The binder covers a surface of a ubiquitin-related protein from Mycena that is made of loops and a short helical stretch, where acidic side chains surround a small hydrophobic patch and an arginine lies to one side. The binder is a 112-residue nanobody, numbered sequentially rather than by an antibody convention. All structures and binding effects described here are computed, not measured.

Target sequence: MSAASGEDVKPDVSKIHITVEFNGIQTTFLTKKNKPLFKVLNTFCEKIGVDRKTVKFNFEGVNIRGEETTAEELGIEDGDVIDGQIFQEGGCCLVI

Starting nanobody: EVQLVESGGGLVQAGGSLRLSCVASGIIVSNNRMAWYRQPPGNERDWVATIAGDRTNYADSVKGRFTVSRDNAKNTLYLQMNSLEPEDTATYYCWDFNNPIWGQGTLVTVSS

Predicted structure:
């Protein structure tokens, strides 16, 4: 959780640091526990220049699938890591 | 083949308690990230609680009243519901994040 100095509103929203890792690249996000993870994952892919559709993201062996799945639903805590790996569906043009 | 079968629902007065059960086959409950969800009549399915390893996590609306647990010998997930309120009326589902298949659910009706 990080509460920025001078931050305004009621502090009843829990924020956590989530690190997203793919292919040796890590980015840490500060996000609300009840915000859809899909947004964080999309932002990560955009920042590192990969197509979101080519990457599966997992948390402790669980694939993050739903557009509305949140960190709190999955039990993700501050400092936890989401791991990305190449999505192997569709078959024909497998990247080496 | 993975199956999750919920039971233990029923009619209970406000302030009462119920324990729901979810018997699993085709998975090992203690190895997986398991959760309870509920769907109030005419509404969307809401997250209730998650258990994985030693960690538990609860929606704010049930924190302090509901407890998720499991019995590894029976491969069963439980939801102990105390101090029930009419707004807890819903069909309750167990869920396996590792094998995302919904069961039929078990109906809980809380009367005032």
């Amino acid at each position: 959780m990080s509460a920025a100095s001078g931050e305004d509103v009621k502090p009843d929203v829990s924020k956590i640091h989530i690190t997203v890792e793919f292919n040796g690249i890590q980015t840490t996000f500060l996000t609300k526990k009840n915000k859809p993870l899909f947004k964080v994952l999309n932002t990560f892919c955009e920042k590192i220049g990969v197509d979101r559709k080519t990457v599966k993201f997992n948390f402790e062996g669980v694939n993050i699938r739903g557009e509305e799945t949140t960190a709190e639903e999955l039990g993700i805590e501050d400092g936890d890591v989401i791991d990305g790996q190449i999505f192997q569906e569709g078959g024909c043009c497998l990247v080496i | 083949e993975v199956q999750l079968v919920e039971s233990g629902g029923g009619l209970v007065q406000a302030g009462g308690s119920l324990r729901l059960s979810c018997v699993a086959s085709g998975i090992i409950v203690s190895n997986n990230r398991m959760a309870w969800y509920r769907q109030p009549p005419g509404n969307e399915r809401d997250w209730v609680a998650t258990i994985a390893g030693d960690r538990t996590n609860y929606a704010d609306s049930v924190k302090g009243r509901f407890t998720v647990s499991r019995d590894n010998a029976k491969n069963t997930l439980y939801l102990q519901m105390n101090s029930l309120e009419p707004e807890d009326t819903a069909t309750y589902y167990c869920w396996d994040f590792n094998n995302p298949i919904w069961g039929q659910g078990t109906l809980v009706t809380v009367s005032s």

In the starting model, binder R33 (CDR1) and F97 (CDR3) rest on target V62 and L74, while framework W47 lies against target E72 and E73. From CDR2, T50 and N57 hydrogen-bond to the target backbone and R55 pairs with target E77. Each variant is built on and compared with the baseline, the best design up to that point. Edits always refer to the binder.

## Variant 1: N57→L and F97→L

Combining N57→L in CDR2 with F97→L in CDR3 is predicted to diminish binding greatly. No reliable binding arrangement emerges. In the baseline, N57 hydrogen-bonds to the backbone of target E72, and F97 lies against target V62, E73 and L74. Leucine lacks the polar group of one and the broad ring of the other, so either edit could be responsible.

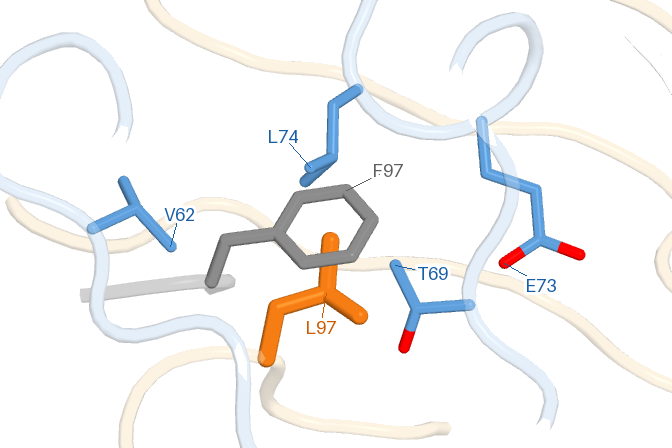
F97→L beside target V62, T69, E73 and L74, with the old side chain gray, the new one orange and target residues blue. Throughout, dashed lines are the polar contacts of just the one model drawn; only those that persist from model to model count as bonds in the text.

## Variant 2: F97→R and P100→E

With F97→R and P100→E, both in CDR3, the nanobody is expected to be a much weaker binder. Its placement on the target becomes uncertain. P100 only grazes target R65 and has little contact to lose, whereas arginine at 97 would bring a charge onto hydrophobic target V62 and L74, a plausible cost.

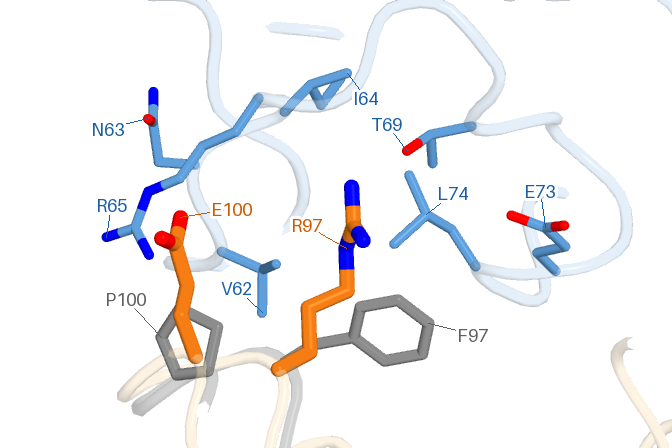
F97→R and P100→E, overlaid on the baseline pose, near target V62, R65, E73 and L74.

## Variant 3: R33→H and F97→L

R33→H in CDR1 together with F97→L leaves predicted binding essentially unchanged. H33 replaces the salt bridge to target E60 with a hydrogen bond, still touches target F59 and V62, and keeps the bond to the L74 backbone. L97 covers target V62 and L74 but gives up E73. Additional contacts, including binder Y37 against target E73, may compensate. Leucine at 97 is thus tolerated in this combination, but the starting design remains the baseline.

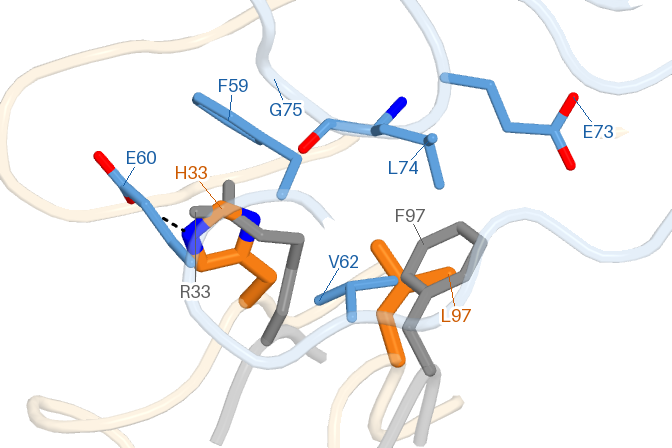
R33→H and F97→L among target F59, E60, V62, E73 and L74.

## Variant 4: N57→K and F97→Y

The predicted effect of N57→K with F97→Y is negative. The complex cannot be modelled with confidence. Lysine might suit the acidic surroundings, yet it may be too long to reproduce the bond from N57 to the target E72 backbone. Tyrosine keeps the ring at 97 but adds a hydroxyl that may fit poorly beside target V62 and L74.

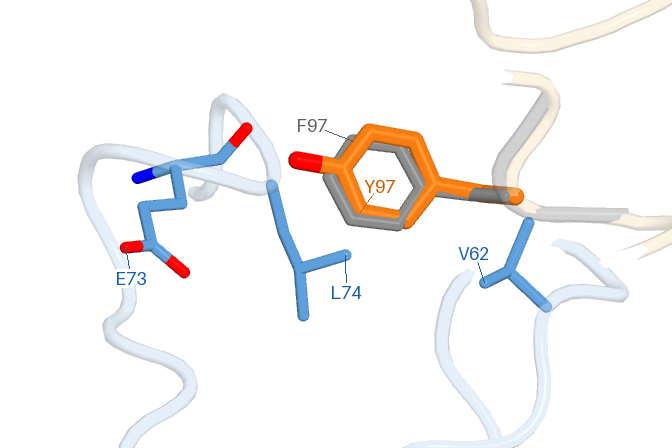
F97→Y, overlaid on the baseline pose, with target V62, E73 and L74.

## Variant 5: G53→N and P100→Y

G53→N in CDR2 and P100→Y in CDR3 are together predicted to boost binding greatly. Where proline only grazed target R65, Y100 lies against it and hydrogen-bonds to the backbone of target N63 and R65. Tyrosine suits such a site, offering a flat ring to the arginine and a hydroxyl to the exposed main chain. N53 merely brushes target E60, where glycine had no stable contact, so Y100 is the likelier contributor. Both edits enter the baseline.

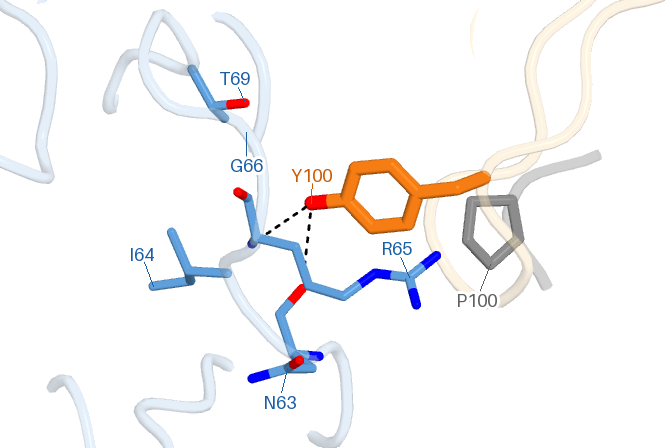
P100→Y beside target N63, I64, R65 and G66.

## Variant 6: N53→Y and F97→I

N53→Y with F97→I is expected to give a far weaker binder. No dependable model of the complex results. In the new baseline F97 rests on target E73 and L74, and a β-branched isoleucine may cover them poorly. A bulky ring at 53, close to target E60, could also crowd the CDR2 turn.

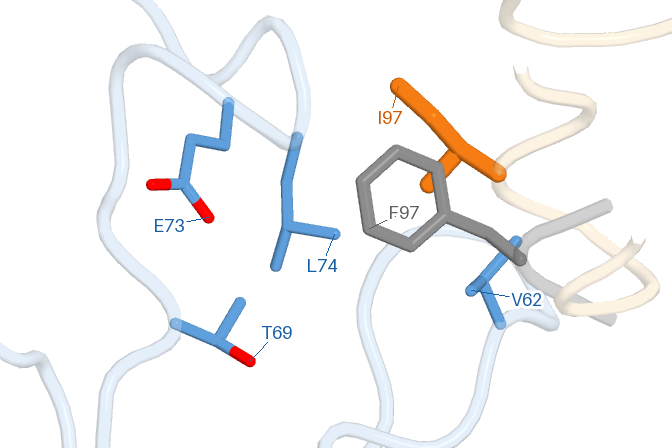
F97→I near target V62, T69, E73 and L74.

## Variant 7: R33→D and R55→T

For R33→D in CDR1 plus R55→T in CDR2, the predicted effect is strongly negative. The binder has no well-defined position. Both baseline arginines form salt bridges, R33 with target E60 and R55 with target E60 and E77, and they hydrogen-bond to the backbone of target L74 and G75, respectively. The shorter replacements probably cannot reach these partners, and aspartate would face a like charge.

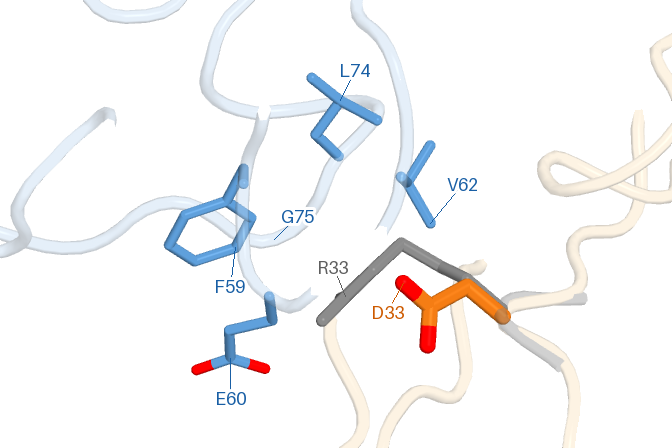
R33→D, overlaid on the baseline pose, near target F59, E60, V62 and L74.

## Variant 8: F97→I and Y100→E

Pairing F97→I with Y100→E is predicted to diminish binding sharply. The docking is too uncertain to assign new contacts. CDR3 loses both the ring that covers target E73 and L74 and the tyrosine that engages target N63 and R65, and the costs of the two cannot be separated.

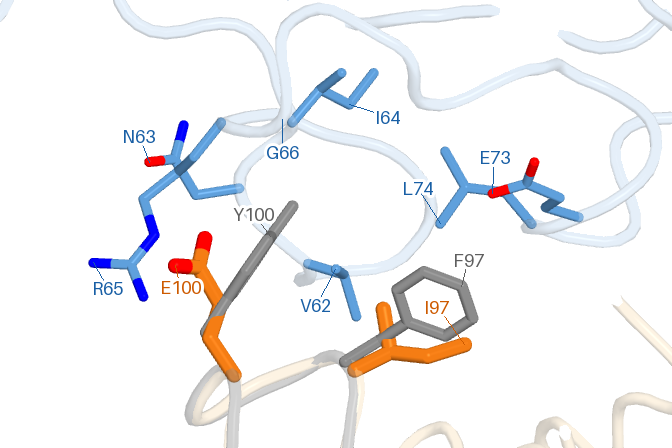
F97→I and Y100→E, overlaid on the baseline pose, with target N63, R65, E73 and L74.

## Variant 9: R33→N and N98→D

A nanobody carrying R33→N and the CDR3 edit N98→D is expected to be a much weaker binder. It finds no convincing placement. Asparagine has neither the charge with which R33 meets target E60 nor its reach across F59, V62 and L74. Binder N98 only skims target G61 and V62, but an aspartate there could be repelled by nearby target E60.

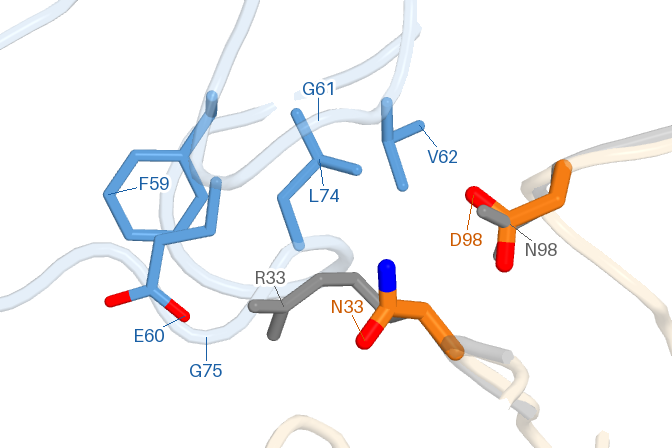
R33→N and N98→D, overlaid on the baseline pose, around target F59, E60, G61 and V62.

## Variant 10: R33→K and Y100→E

R33→K and Y100→E have a large negative predicted effect. K33 preserves the salt bridge to target E60 and the contacts with V62 and L74, but no longer touches F59. E100 lies against target R65 and forms a salt bridge with it, while the backbone hydrogen bonds of Y100 disappear. Charge pairing alone appears insufficient to replace what the original side chains provide.

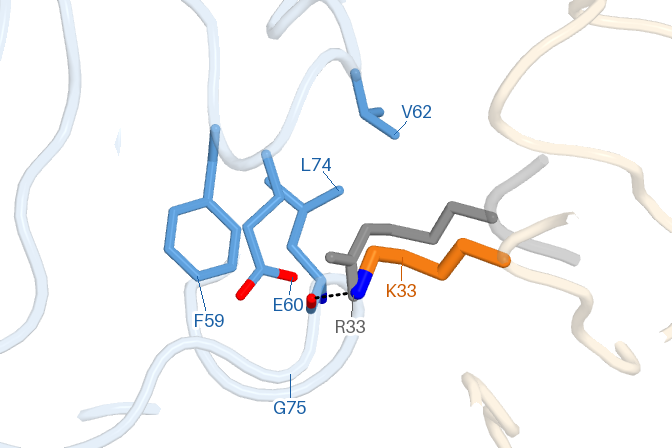
R33→K among target F59, E60, V62 and L74.

## Variant 11: F97→L and Y100→N

Together, F97→L and Y100→N are predicted to diminish binding substantially. L97 touches target V62 instead of E73 and L74, and binder R33 also stops resting on L74. N100 remains against target R65 but seems too short to bond to the backbone there. A new hydrogen bond from binder N98 to the target E60 backbone does not make up the difference.

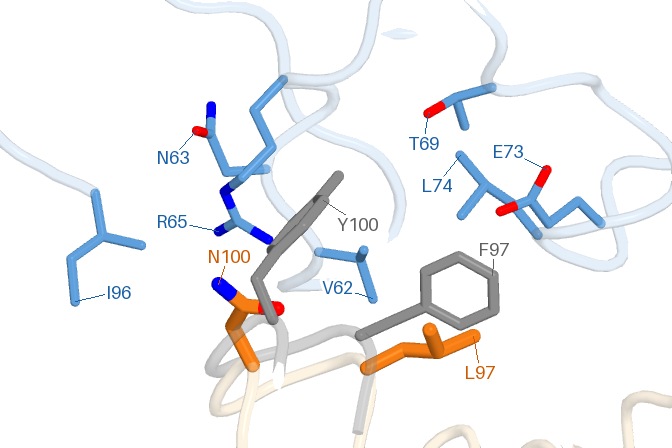
F97→L and Y100→N with target V62, N63, R65, E73 and L74.

## Variant 12: N98→H and Y100→F

The combination of N98→H and Y100→F is expected to make a far weaker binder. H98 settles against target V62, which asparagine hardly reached. F100 keeps a ring on target R65 but, lacking the hydroxyl, makes no hydrogen bonds to the backbone of N63 or R65. This points to the hydroxyl as important, although histidine may carry a cost of its own.

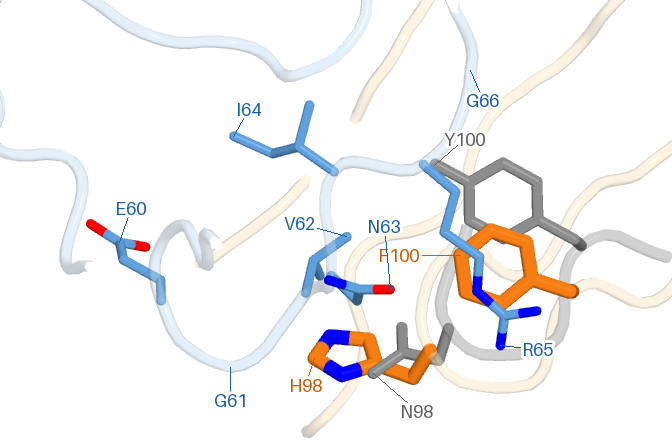
N98→H and Y100→F near target G61, V62, N63 and R65.

## Variant 13: R55→L and N99→D

The predicted effect of R55→L with N99→D in CDR3 is strongly negative. The modelled complex is unreliable. Binder N99 is only marginally in contact with target R65, so the more evident loss is at 55, where leucine can neither pair with target E60 and E77 nor donate a side-chain hydrogen bond to the G75 backbone.

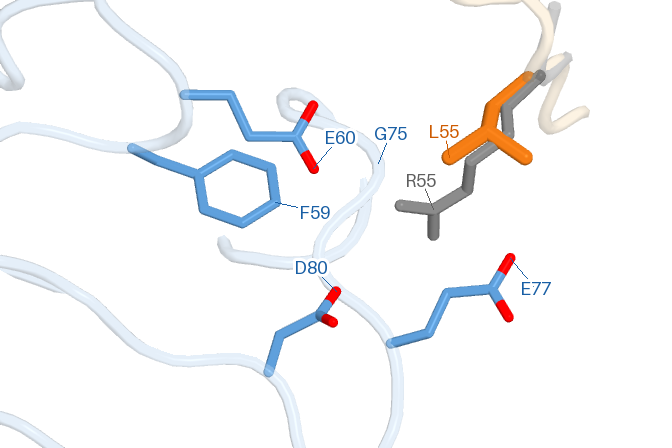
R55→L, overlaid on the baseline pose, near target E60, G75, E77 and D80.

## Variant 14: N99→D and Y100→F

N99→D with Y100→F is predicted to diminish binding. Despite its complementary charge, D99 makes no lasting contact with target R65, which N99 grazes. F100 lies against target N63 and R65 without bonding to their backbone. As in variant 12, the decline is consistent with a need for the tyrosine hydroxyl.

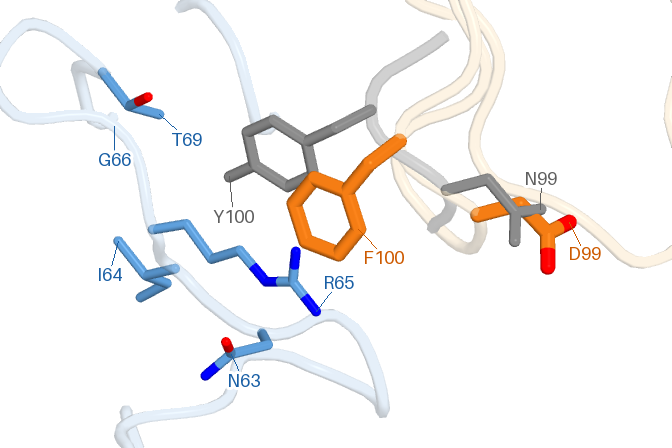
N99→D and Y100→F beside target N63, I64, R65 and G66.

## Variant 15: N57→Y and N99→D

With N57→Y and N99→D, predicted binding stays about level. Y57 gives up the hydrogen bond to the target E72 backbone, but lies against target G75 and E77 and bonds to the G75 backbone and to E77, apparently an even exchange. D99 only skims target R65, as asparagine did. Its tolerance here suggests that the partner edits drive the losses in variants 13 and 14. Neither edit is kept.

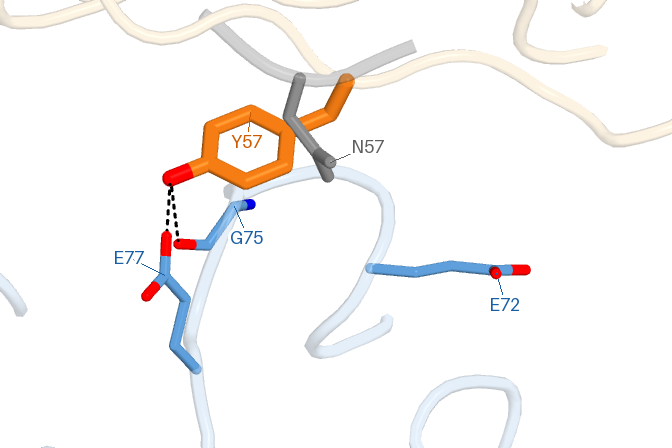
N57→Y with target E72, G75 and E77.

## Variant 16: A52→G and N53→G

A52→G and N53→G, neighbours in CDR2, are predicted to boost binding. The contacts do not explain why: position 52 has no stable target contact before or after, and position 53 still only brushes target E60. Glycines may let the loop adopt a better-fitting shape. Both edits enter the baseline, returning position 53 to its starting residue.

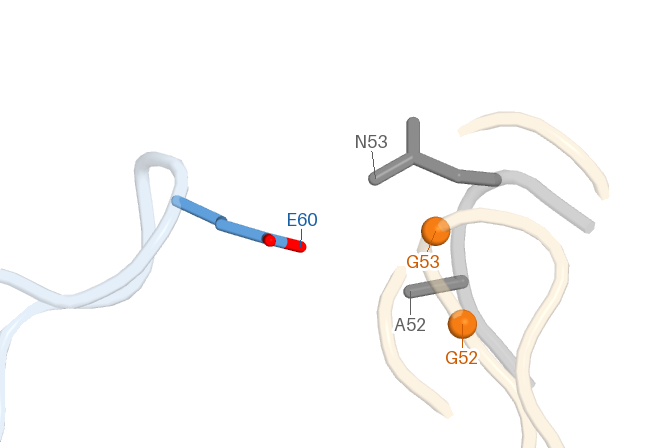
A52→G and N53→G near target E60.

## Variant 17: N57→R and F97→Y

N57→R combined with F97→Y is expected to yield a much weaker binder. No trustworthy arrangement is obtained. In the baseline, N57 bonds to the target E72 backbone and touches G75, while F97 covers target V62, E73 and L74. As in variant 4, a long cation at 57 accompanies a hydroxyl at 97, so their effects remain entangled.

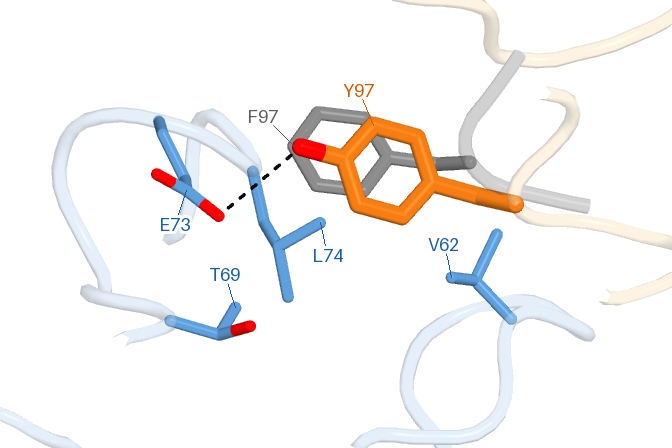
F97→Y near target V62, T69, E73 and L74.

## The best design and the target's preferences

Variant 16 is the best design overall. It differs from the start only by A52→G and P100→Y, has a confidently modelled interface, and is expected to be a much stronger binder.

Final nanobody: EVQLVESGGGLVQAGGSLRLSCVASGIIVSNNRMAWYRQPPGNERDWVATIGGDRTNYADSVKGRFTVSRDNAKNTLYLQMNSLEPEDTATYYCWDFNNYIWGQGTLVTVSS

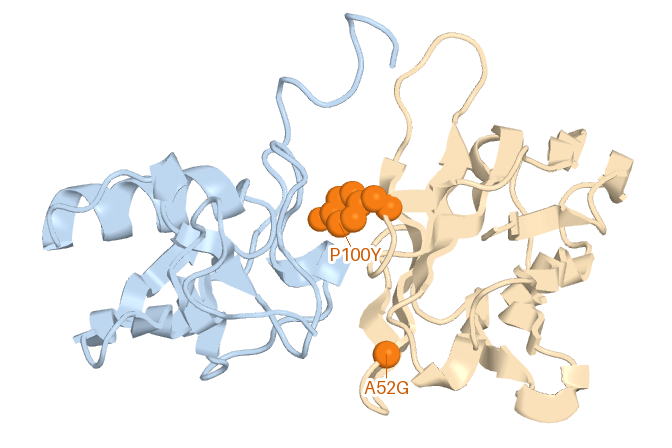
The final complex, with the target pale blue, the binder pale orange and side chains that differ from the start as orange spheres.

The predictions favor tyrosine at binder position 100, with its ring on target R65 and hydrogen bonds to the backbone of target N63, R65 and G66. On the hydrophobic patch they favor binder F97 over target V62 and L74, alongside R33, which spans target F59, V62 and L74 and pairs with E60. Histidine at 33 with leucine at 97 is tolerated on the starting design, without gain.

The acidic rim suits binder R55, which in the final model pairs with target E77 and D80. Binder T50 and N57 supply hydrogen bonds to the target backbone at E73 and E72, and tyrosine can also serve at 57. Framework Y37 and W47 cover the same helical stretch, and the glycine pair at 52 and 53 is favored despite little contact.

Because every variant carries paired edits, the cautions about single residues are inferences. The predictions argue against giving up the hydroxyl or ring of Y100, even for a salt bridge; placing aspartate or asparagine at 33; removing the charge at 55; and putting arginine, isoleucine or tyrosine at 97. Leucine, lysine and arginine at 57 also appear only in variants predicted to bind more weakly.